# Varying a minibinder against a Parcubacteria nucleotidyltransferase domain protein

A phenylalanine stands out from a helix near the end of the target chain, amid leucine, isoleucine and valine side chains. The target is a polymerase beta nucleotidyltransferase domain-containing protein from the Parcubacteria group, and its partner is an 87-residue minibinder. All structures and binding effects here come from computation, not measurement.

Target sequence: MSSIQQKKLPEQELQRLGVDAVYLFGSQAEGVAGEASDIDVGILLKTPIPKPESVTSIYHALFNILSDSFDMSNFRTIDIVFLDRAPLELCFDVIQHGIVLYESSQTIRTEFEERVAALYRDFQPILKQFNEAVLEKI

Starting binder: SMSEEEIDEMEELLEEAEYLLNEGELSYEEEQEIGAKLLEAVNKLDVDFSEEDKAAILEAYRETKRLGMNSARGMAFVFRAFVKALR

In silico complex, binder last:
């Protein structure tokens, strides 16, 4: 059986939109998707975008591109996550378990992944100590 | 025990954290900074909570684990329960 991706992503259009990386993640990337499983896509943008109004415009462009490239049968939906605005734990999951479908530059993607990993590792002791402190105070 | 000033500081931190986290546009570094502040605040708590308050705080804690909230937002959710107990 083929992957959920039926066509290569249009690299020139992604470059014009300022996309630096596209990841497939979640159940589709991990090989445990059912027939109706959503398609989770992580997007790294060259320039972090402000407020939802701008995101709405680029969101629709990306949705159309991705819809043309993936198998949309079985009422599947595409869930787009912008990684520069996503929770750190989610970004870490994407870089650990995701499949890279497009990158503008291996250097840019690698630097992003190294930064996320470093921040995630730095956050783990804080979270651990917080959980311990909560239980000690009650 | 905690002074009124210390309790006010906890309340102000909660309000700041919830405001920033509800904006939804935090950088990775900003999330880590909020987490560190919340940890420091919990460490400063010096209160013998009632059994009712302890149960409420524990339920908030368990809810974050049930939902997989391993984030500053999850920490703020638990911290809210502590601040409620201080009032």
């Amino acid at each position: 059986m083929s992957s959920i991706q039926q066509k290569k992503l249009p690299e020139q259009e992604l470059q014009r939109l300022g996309v630096d990386a596209v990841y497939l993640f979640g159940s589709q990337a991990e090989g445990v998707a059912g027939e109706a499983s959503d398609i989770d896509v992580g997007i790294l943008l060259k320039t972090p975008i402000p407020k939802p109004e701008s995101v709405t415009s680029i969101y629709h462009a990306l949705f159309n591109i991705l819809s043309d490239s993936f198998d949309m049968s079985n009422f599947r939906t595409i869930d787009i996550v912008f990684l520069d605005r996503a929770p750190l734990e989610l970004c870490f999951d994407v870089i650990q378990h995701g499949i890279v479908l497009y990158e503008s530059s291996q250097t840019i993607r690698t630097e992003f992944e190294e930064r996320v990993a470093a921040l995630y590792r730095d956050f783990q002791p804080i979270l651990k100590q917080f959980n311990e402190a909560v239980l000690e105070k009650i | 025990s905690m002074s009124e000033e210390e309790i006010d500081e906890m309340e102000e931190l909660l309000e700041e954290a919830e405001y920033l986290l509800n904006e939804g546009e935090l950088s990775y570094e900003e999330e880590q900074e909020i987490g560190a502040k919340l940890l420091e605040a919990v460490n400063k708590l010096d209160v013998d909570f009632s059994e009712e308050d302890k149960a409420a705080i524990l339920e908030a804690y368990r809810e974050t684990k049930r939902l997989g909230m391993n984030s500053a937002r999850g920490m703020a959710f638990v911290f809210r329960a502590f601040v409620k107990a201080l009032r």

That phenylalanine is the target's Phe130. Each round mutates the binder and compares the result with the baseline, the best design so far.

Round 1. Tyr28Phe removes the hydroxyl from a helix 2 ring that rests on the target's Leu88, Cys91, Phe112, Val116 and Leu119. With this mutation, the binder likely ranks alongside the baseline, which stays. Phenylalanine keeps all those partners except Phe112, suggesting that the hydroxyl contributes little.

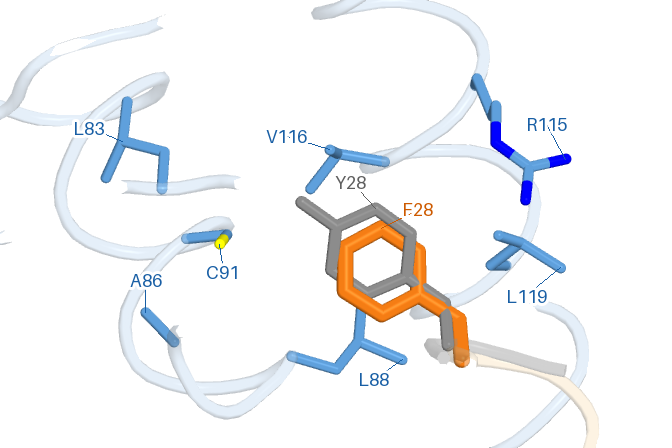
Tyr28Phe is shown with the old side chain gray, the new one orange, and target residues including Leu88, Cys91 and Leu119 blue. Dashes in these pictures mark polar contacts in a single prediction; the text counts only contacts that most of the models share.

Round 2. Leu39Asn, Val42Phe, Lys54Ile and Met75Leu span three binder helices. Leu39, Val42 and Met75 all touch the target's Phe130, while Lys54 meets its Ile138. The set seems to hurt predicted binding severely and is dropped. No reliable pose emerges, so contacts cannot be compared. Polar asparagine and bulky phenylalanine may disrupt the hydrophobic fit around Phe130, but no single mutation can be blamed.

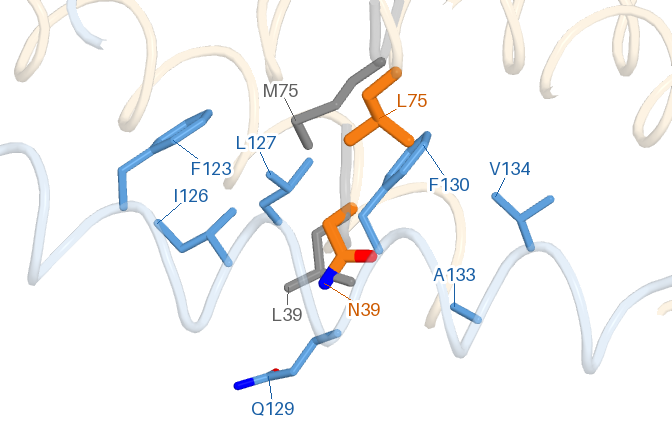
Leu39Asn and Met75Leu are laid onto the earlier design's pose beside target Phe123, Ile126 and Phe130.

Round 3. Glu23Gly changes a helix 1 residue that grazes the target's Lys51, and Ile57Met a helix 3 residue lying against its Ile138. The modelled interaction is essentially undisturbed, and the baseline stays. Methionine still reaches Ile138, probably an adequate hydrophobic substitute, while glycine gives up only a marginal contact.

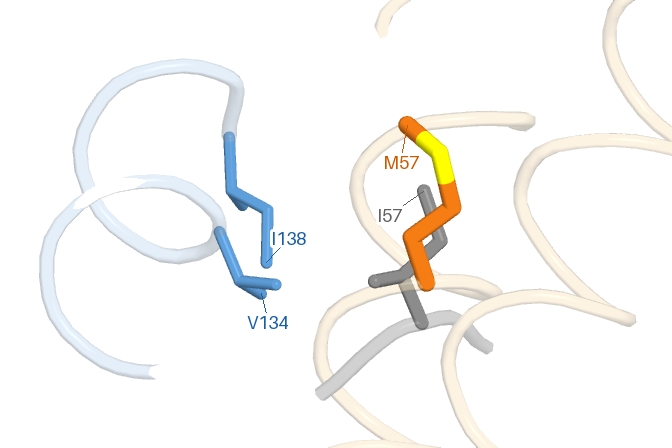
Ile57Met is shown with target Val134 and Ile138.

Round 4. Tyr28Leu replaces the ring spanning the target's patch around Leu88 and Leu119 with a smaller, branched side chain. The binder is predicted to end up binding better and becomes the baseline. Leucine touches only Leu88 and Leu119, so added contact cannot explain the gain. It may simply fit this nonpolar surface more comfortably than tyrosine.

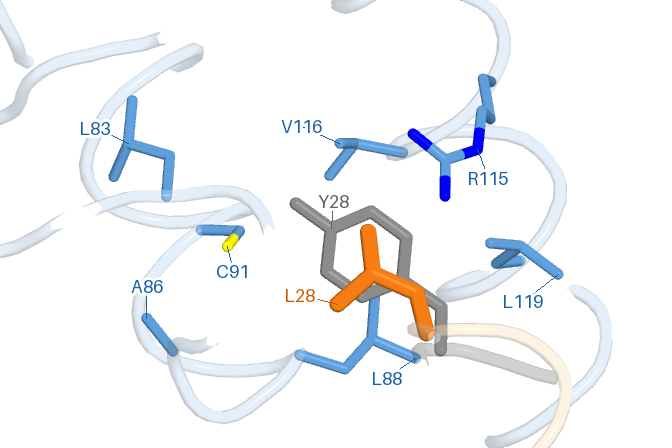
Tyr28Leu is shown with target Leu88, Cys91 and Leu119.

Round 5. Val42Tyr enlarges a helix 2 residue seated on the target's Phe130 and Ala133. The mutation is unfavorable for predicted binding and is set aside. Tyrosine also reaches the target's Val134 and Lys137, while the binder's Asn43 loses its backbone hydrogen bond to Lys137. A rigid ring may be too bulky where these helices meet.

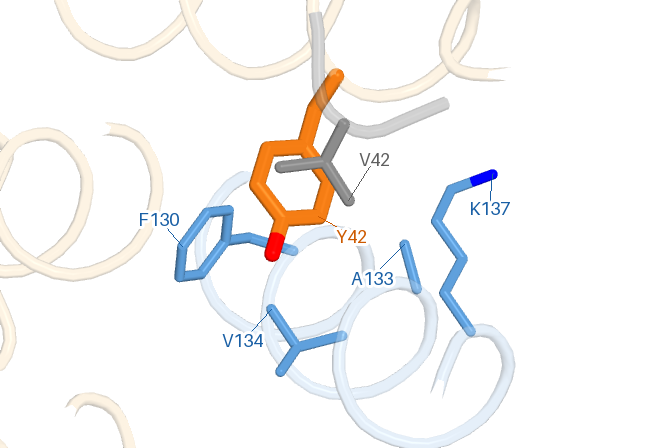
Val42Tyr appears beside target Phe130, Ala133, Val134 and Lys137.

Round 6. Leu28Trp alters the contact with the target's Leu88 and Leu119, and Leu45Ile changes a loop residue whose backbone bonds to its Lys137. With both, the binder likely ranks above the baseline, and it takes over. Ile45 keeps that bond. Tryptophan adds the target's Cys91, Arg115 and Val116 and hydrogen-bonds to its Ala86 backbone, while the binder's Gln32 bonds to the Leu119 backbone. These additions could explain the gain, though neither mutation is isolated here.

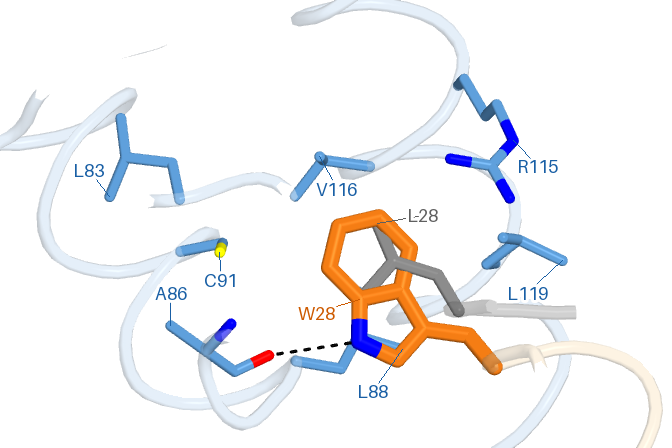
Leu28Trp is shown with target Ala86, Leu88, Arg115 and Leu119.

Round 7. Ala36Arg lengthens a helix 2 residue that scarcely reaches the target's Ile126. The computed interaction is reinforced, and the mutation joins the baseline. Arginine lies against Ile126, and the target's Leu127 now meets the binder's Met75 instead of Asn70. No salt bridge appears, so the benefit plausibly comes from arginine's long hydrocarbon stem.

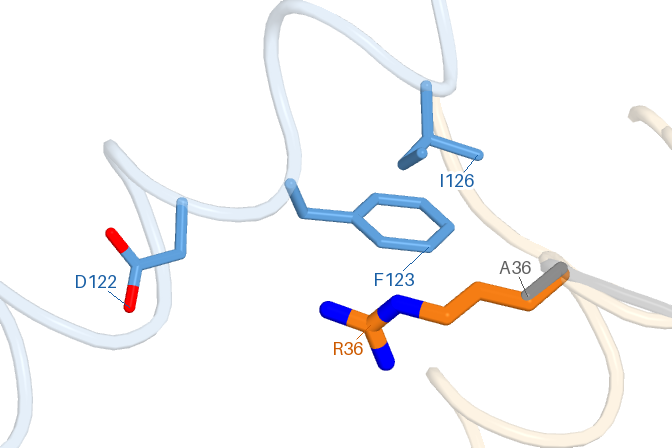
Ala36Arg appears beside target Asp122, Phe123 and Ile126.

Round 8. Arg36Leu shortens the residue on the target's Ile126, and Tyr61Phe removes a hydroxyl from the helix 3 ring against its Asn131, Val134 and Leu135. The binder is expected to bind worse, so neither is kept. Phenylalanine retains the ring's partners, whereas leucine only brushes Ile126. Lost reach at position 36 is a reasonable explanation, though the hydroxyl may also matter.

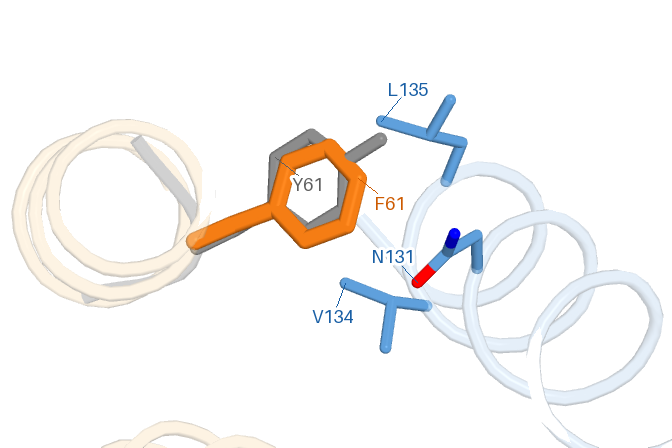
Tyr61Phe is shown with target Asn131, Val134 and Leu135.

Round 9. Glu25Ile, Trp28His, Arg36Val and Met75Glu come together. On the target, the old residues respectively form a salt bridge with Arg85, cover the Leu88 patch, touch Ile126, and meet Phe123, Leu127 and Phe130. The combination is unfavorable for predicted binding and is discarded. The salt bridge disappears, histidine shifts toward the target's Leu83 and Asp84, and Glu75 keeps only Phe130. Placing a charge against hydrophobic residues is probably costly, but the effects cannot be separated.

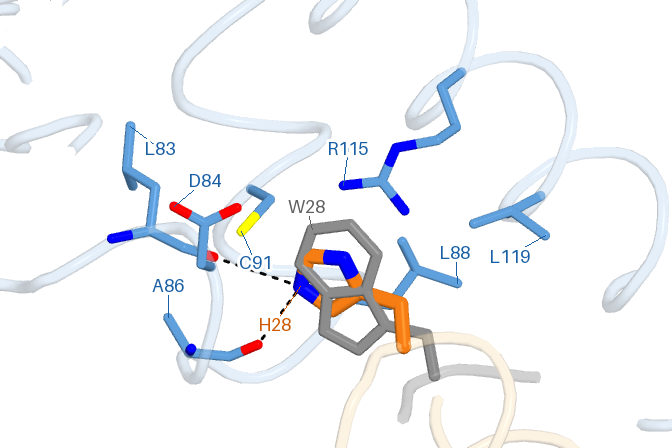
Trp28His appears with target Leu83, Asp84, Ala86 and Leu88.

Round 10. Leu26Ala and Ser71Asp change loops, while Trp28Leu and Gln32Val change helix 2. Leu26 has no steady partner, and Ser71 skims the target's Glu89 and Leu127. Trp28 covers its Leu88 patch, and Gln32 meets its Leu119 and Phe123. The set seems to help predicted binding and is carried forward. Leu28 touches the target's Leu88 and Cys91, and Val32 keeps glutamine's partners without the hydrogen bond. The binder's Glu25 and Glu31 gain backbone-mediated hydrogen bonds with the target's Arg85 and Leu88, respectively. Smaller side chains may together let this region settle closer.

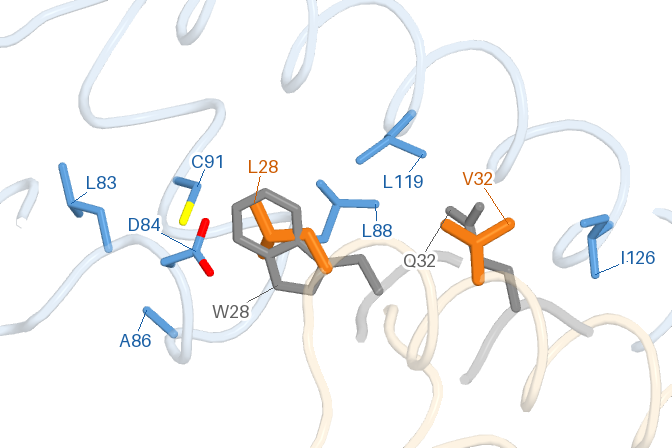
Trp28Leu and Gln32Val are shown with target Leu88, Cys91 and Leu119.

Round 11. Ile45Asp puts a negative charge on the loop residue whose backbone bonds to the target's Lys137. The binder likely ranks level with the baseline, which is retained. The bond persists and no salt bridge forms, suggesting that this position works through its main chain.

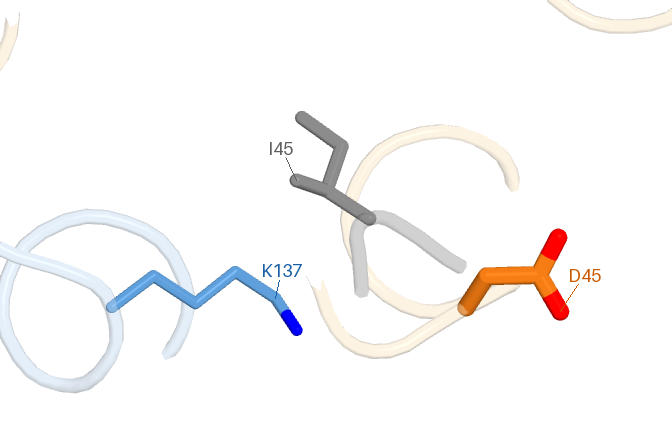
Ile45Asp appears beside target Lys137.

Round 12. Ile45Met places a flexible, nonpolar side chain at the same link to the target's Lys137. It seems not to matter for predicted binding and is not adopted. The backbone bond again survives, as expected if the side chain plays little part.

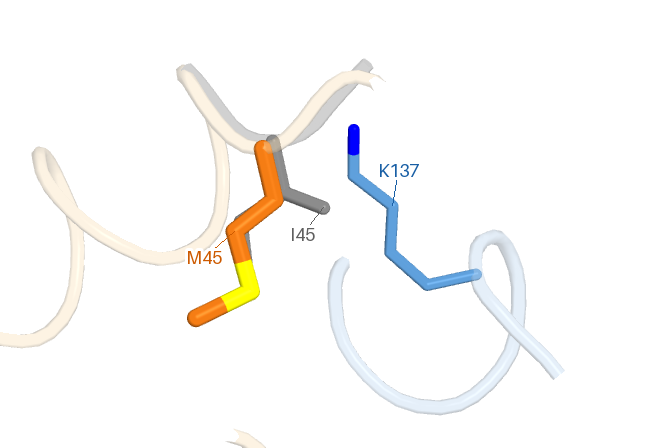
Ile45Met appears beside target Lys137.

Round 13. Leu28Phe, Val42Leu, Asn43Glu and Asn70Gly are combined. Leu28 touches the target's Leu88 and Cys91, Val42 its Phe130 and Ala133, and Asn43 its Lys137, while the loop residue Asn70 grazes its Glu89, Phe123 and Leu127. The modelled interaction is undermined, so the baseline holds. Phe28 and Leu42 both touch more of the target, yet the binder's Glu25 loses its backbone bond to the target's Arg85. Added bulk may disturb the fit, though the responsible mutation is unknown.

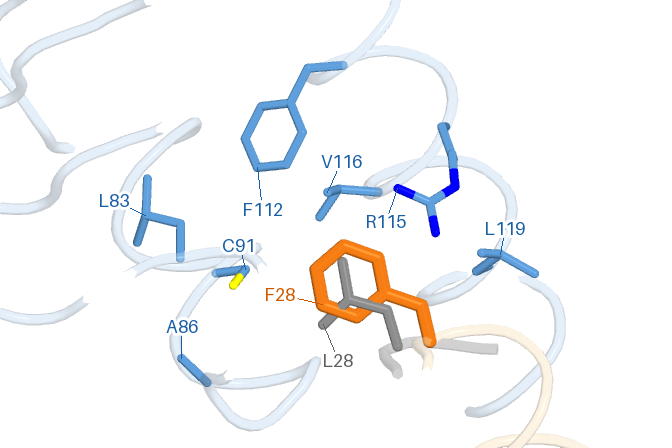
Leu28Phe is shown with target Cys91, Phe112, Val116 and Leu119.

Round 14. Tyr61Ile removes the helix 3 ring lying along the target's Asn131, Val134 and Leu135. The binder is predicted to bind about as well as before, and tyrosine stays. Isoleucine holds only Val134, and the binder's Lys65 loses its hydrogen bond to Asn131. New contacts from the binder's Val42 and Phe49 to the target's Val134 and Ile138 may compensate.

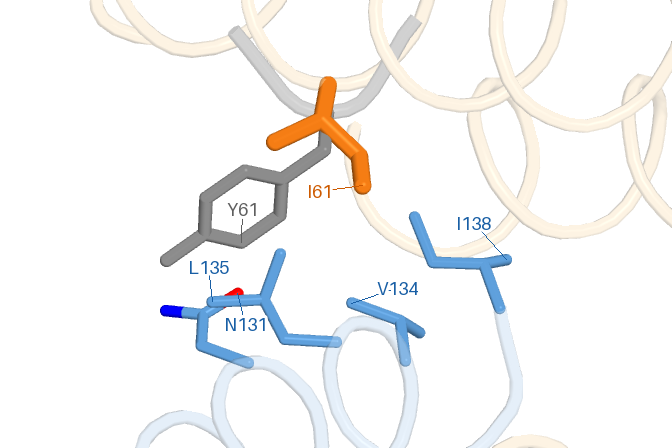
Tyr61Ile appears with target Asn131, Val134, Leu135 and Ile138.

Round 15. Ala72Ile enlarges a helix 4 residue just within reach of the target's Phe123. The mutation is neutral for predicted binding and is left out. Isoleucine now presses on Phe123, but the binder's Val32 loses that contact, and its Asp71 sits near the target's similarly charged Glu89. The gain and the costs may cancel.

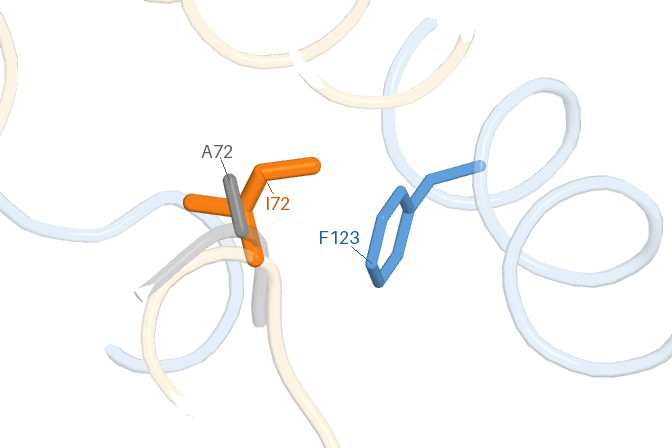
Ala72Ile is shown with target Phe123.

Round 16. Leu28Trp, this time alone, replaces the leucine on the target's Leu88 and Cys91. With it, the binder likely ranks below the baseline, and leucine stays. Tryptophan spreads across the patch and bonds to the target's Ala86 backbone, but the binder's Glu25 and Glu31 lose their bonds to the target's Arg85 and Leu88. Those bonds were not there to lose in round 6, so the value of a large ring probably depends on its neighbors. Alternatively, Leu45Ile may have contributed to that earlier gain.

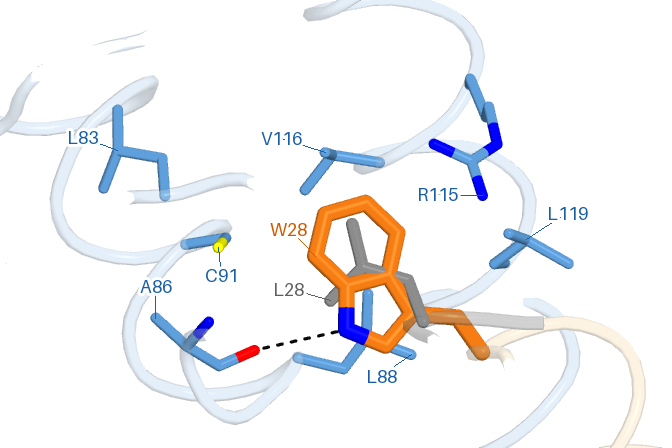
Leu28Trp appears with target Ala86, Leu88, Cys91 and Leu119.

Round 17. Val42Met lengthens the helix 2 residue on the target's Phe130 and Ala133. It seems to make little difference to predicted binding, and valine stays. Methionine keeps Phe130 and trades Ala133 for the target's Val134 and Lys137. The binder's Asn43 loses its backbone bond, as in round 5, so that loss alone is unlikely to explain tyrosine's penalty. A flexible chain may fit where a rigid ring cannot.

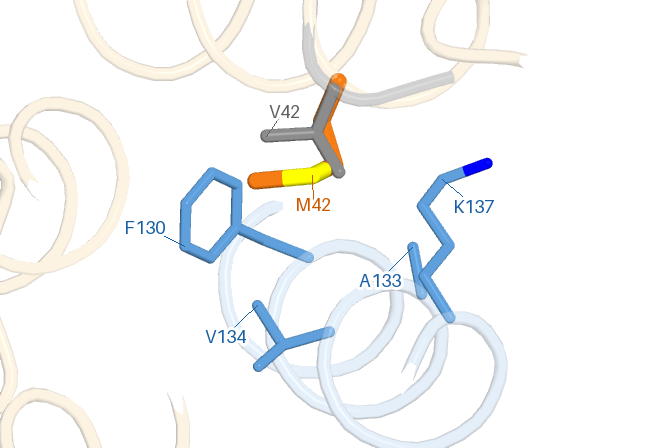
Val42Met is shown with target Phe130, Ala133, Val134 and Lys137.

The best design is the baseline from round 10, predicted to bind far better than the start. It carries Leu26Ala, Tyr28Leu, Gln32Val, Ala36Arg, Leu45Ile and Ser71Asp.

Final binder: SMSEEEIDEMEELLEEAEYLLNEGEASLEEEVEIGRKLLEAVNKIDVDFSEEDKAAILEAYRETKRLGMNDARGMAFVFRAFVKALR

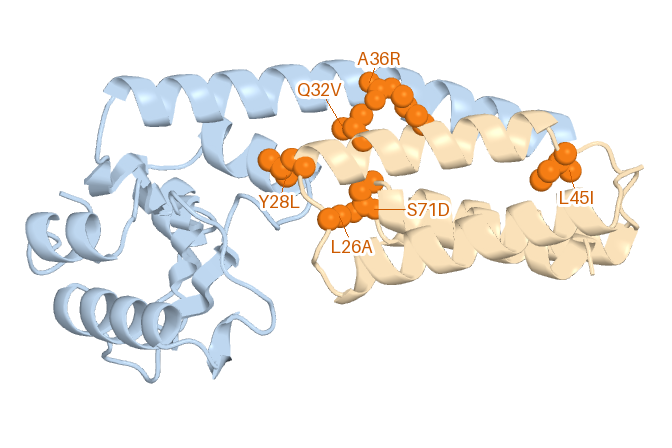
The whole final complex shows the target in pale blue and the binder in pale orange, with side chains that differ from the start as orange spheres.

Against this target, the predictions favor a hydrophobic binder face running from the target's Phe123 to its Ile138. The binder's Leu39, Val42, Met75 and Val78 surround the target's Phe130, while its Ile57, Leu58, Tyr61 and Phe82 cover the end of the target chain. Position 42 suits valine or flexible methionine over tyrosine, and position 36 favors arginine, long enough to lie on the target's Ile126. Polar replacements at binder positions 39 and 75 look risky, although they appear only in combinations.

At the target's Leu88 patch, the predictions favor compact leucine at binder position 28, in the company of Ala26 and Val32. That arrangement accommodates hydrogen bonds from the binder's Glu25 and Glu31, alongside the salt bridge from its Glu29 to the target's Arg115. Binder positions 45, 57, 61 and 72 tolerate some variation. The thing to avoid is bulk that displaces neighboring interactions, since a side chain can touch more of the target and still lower predicted binding.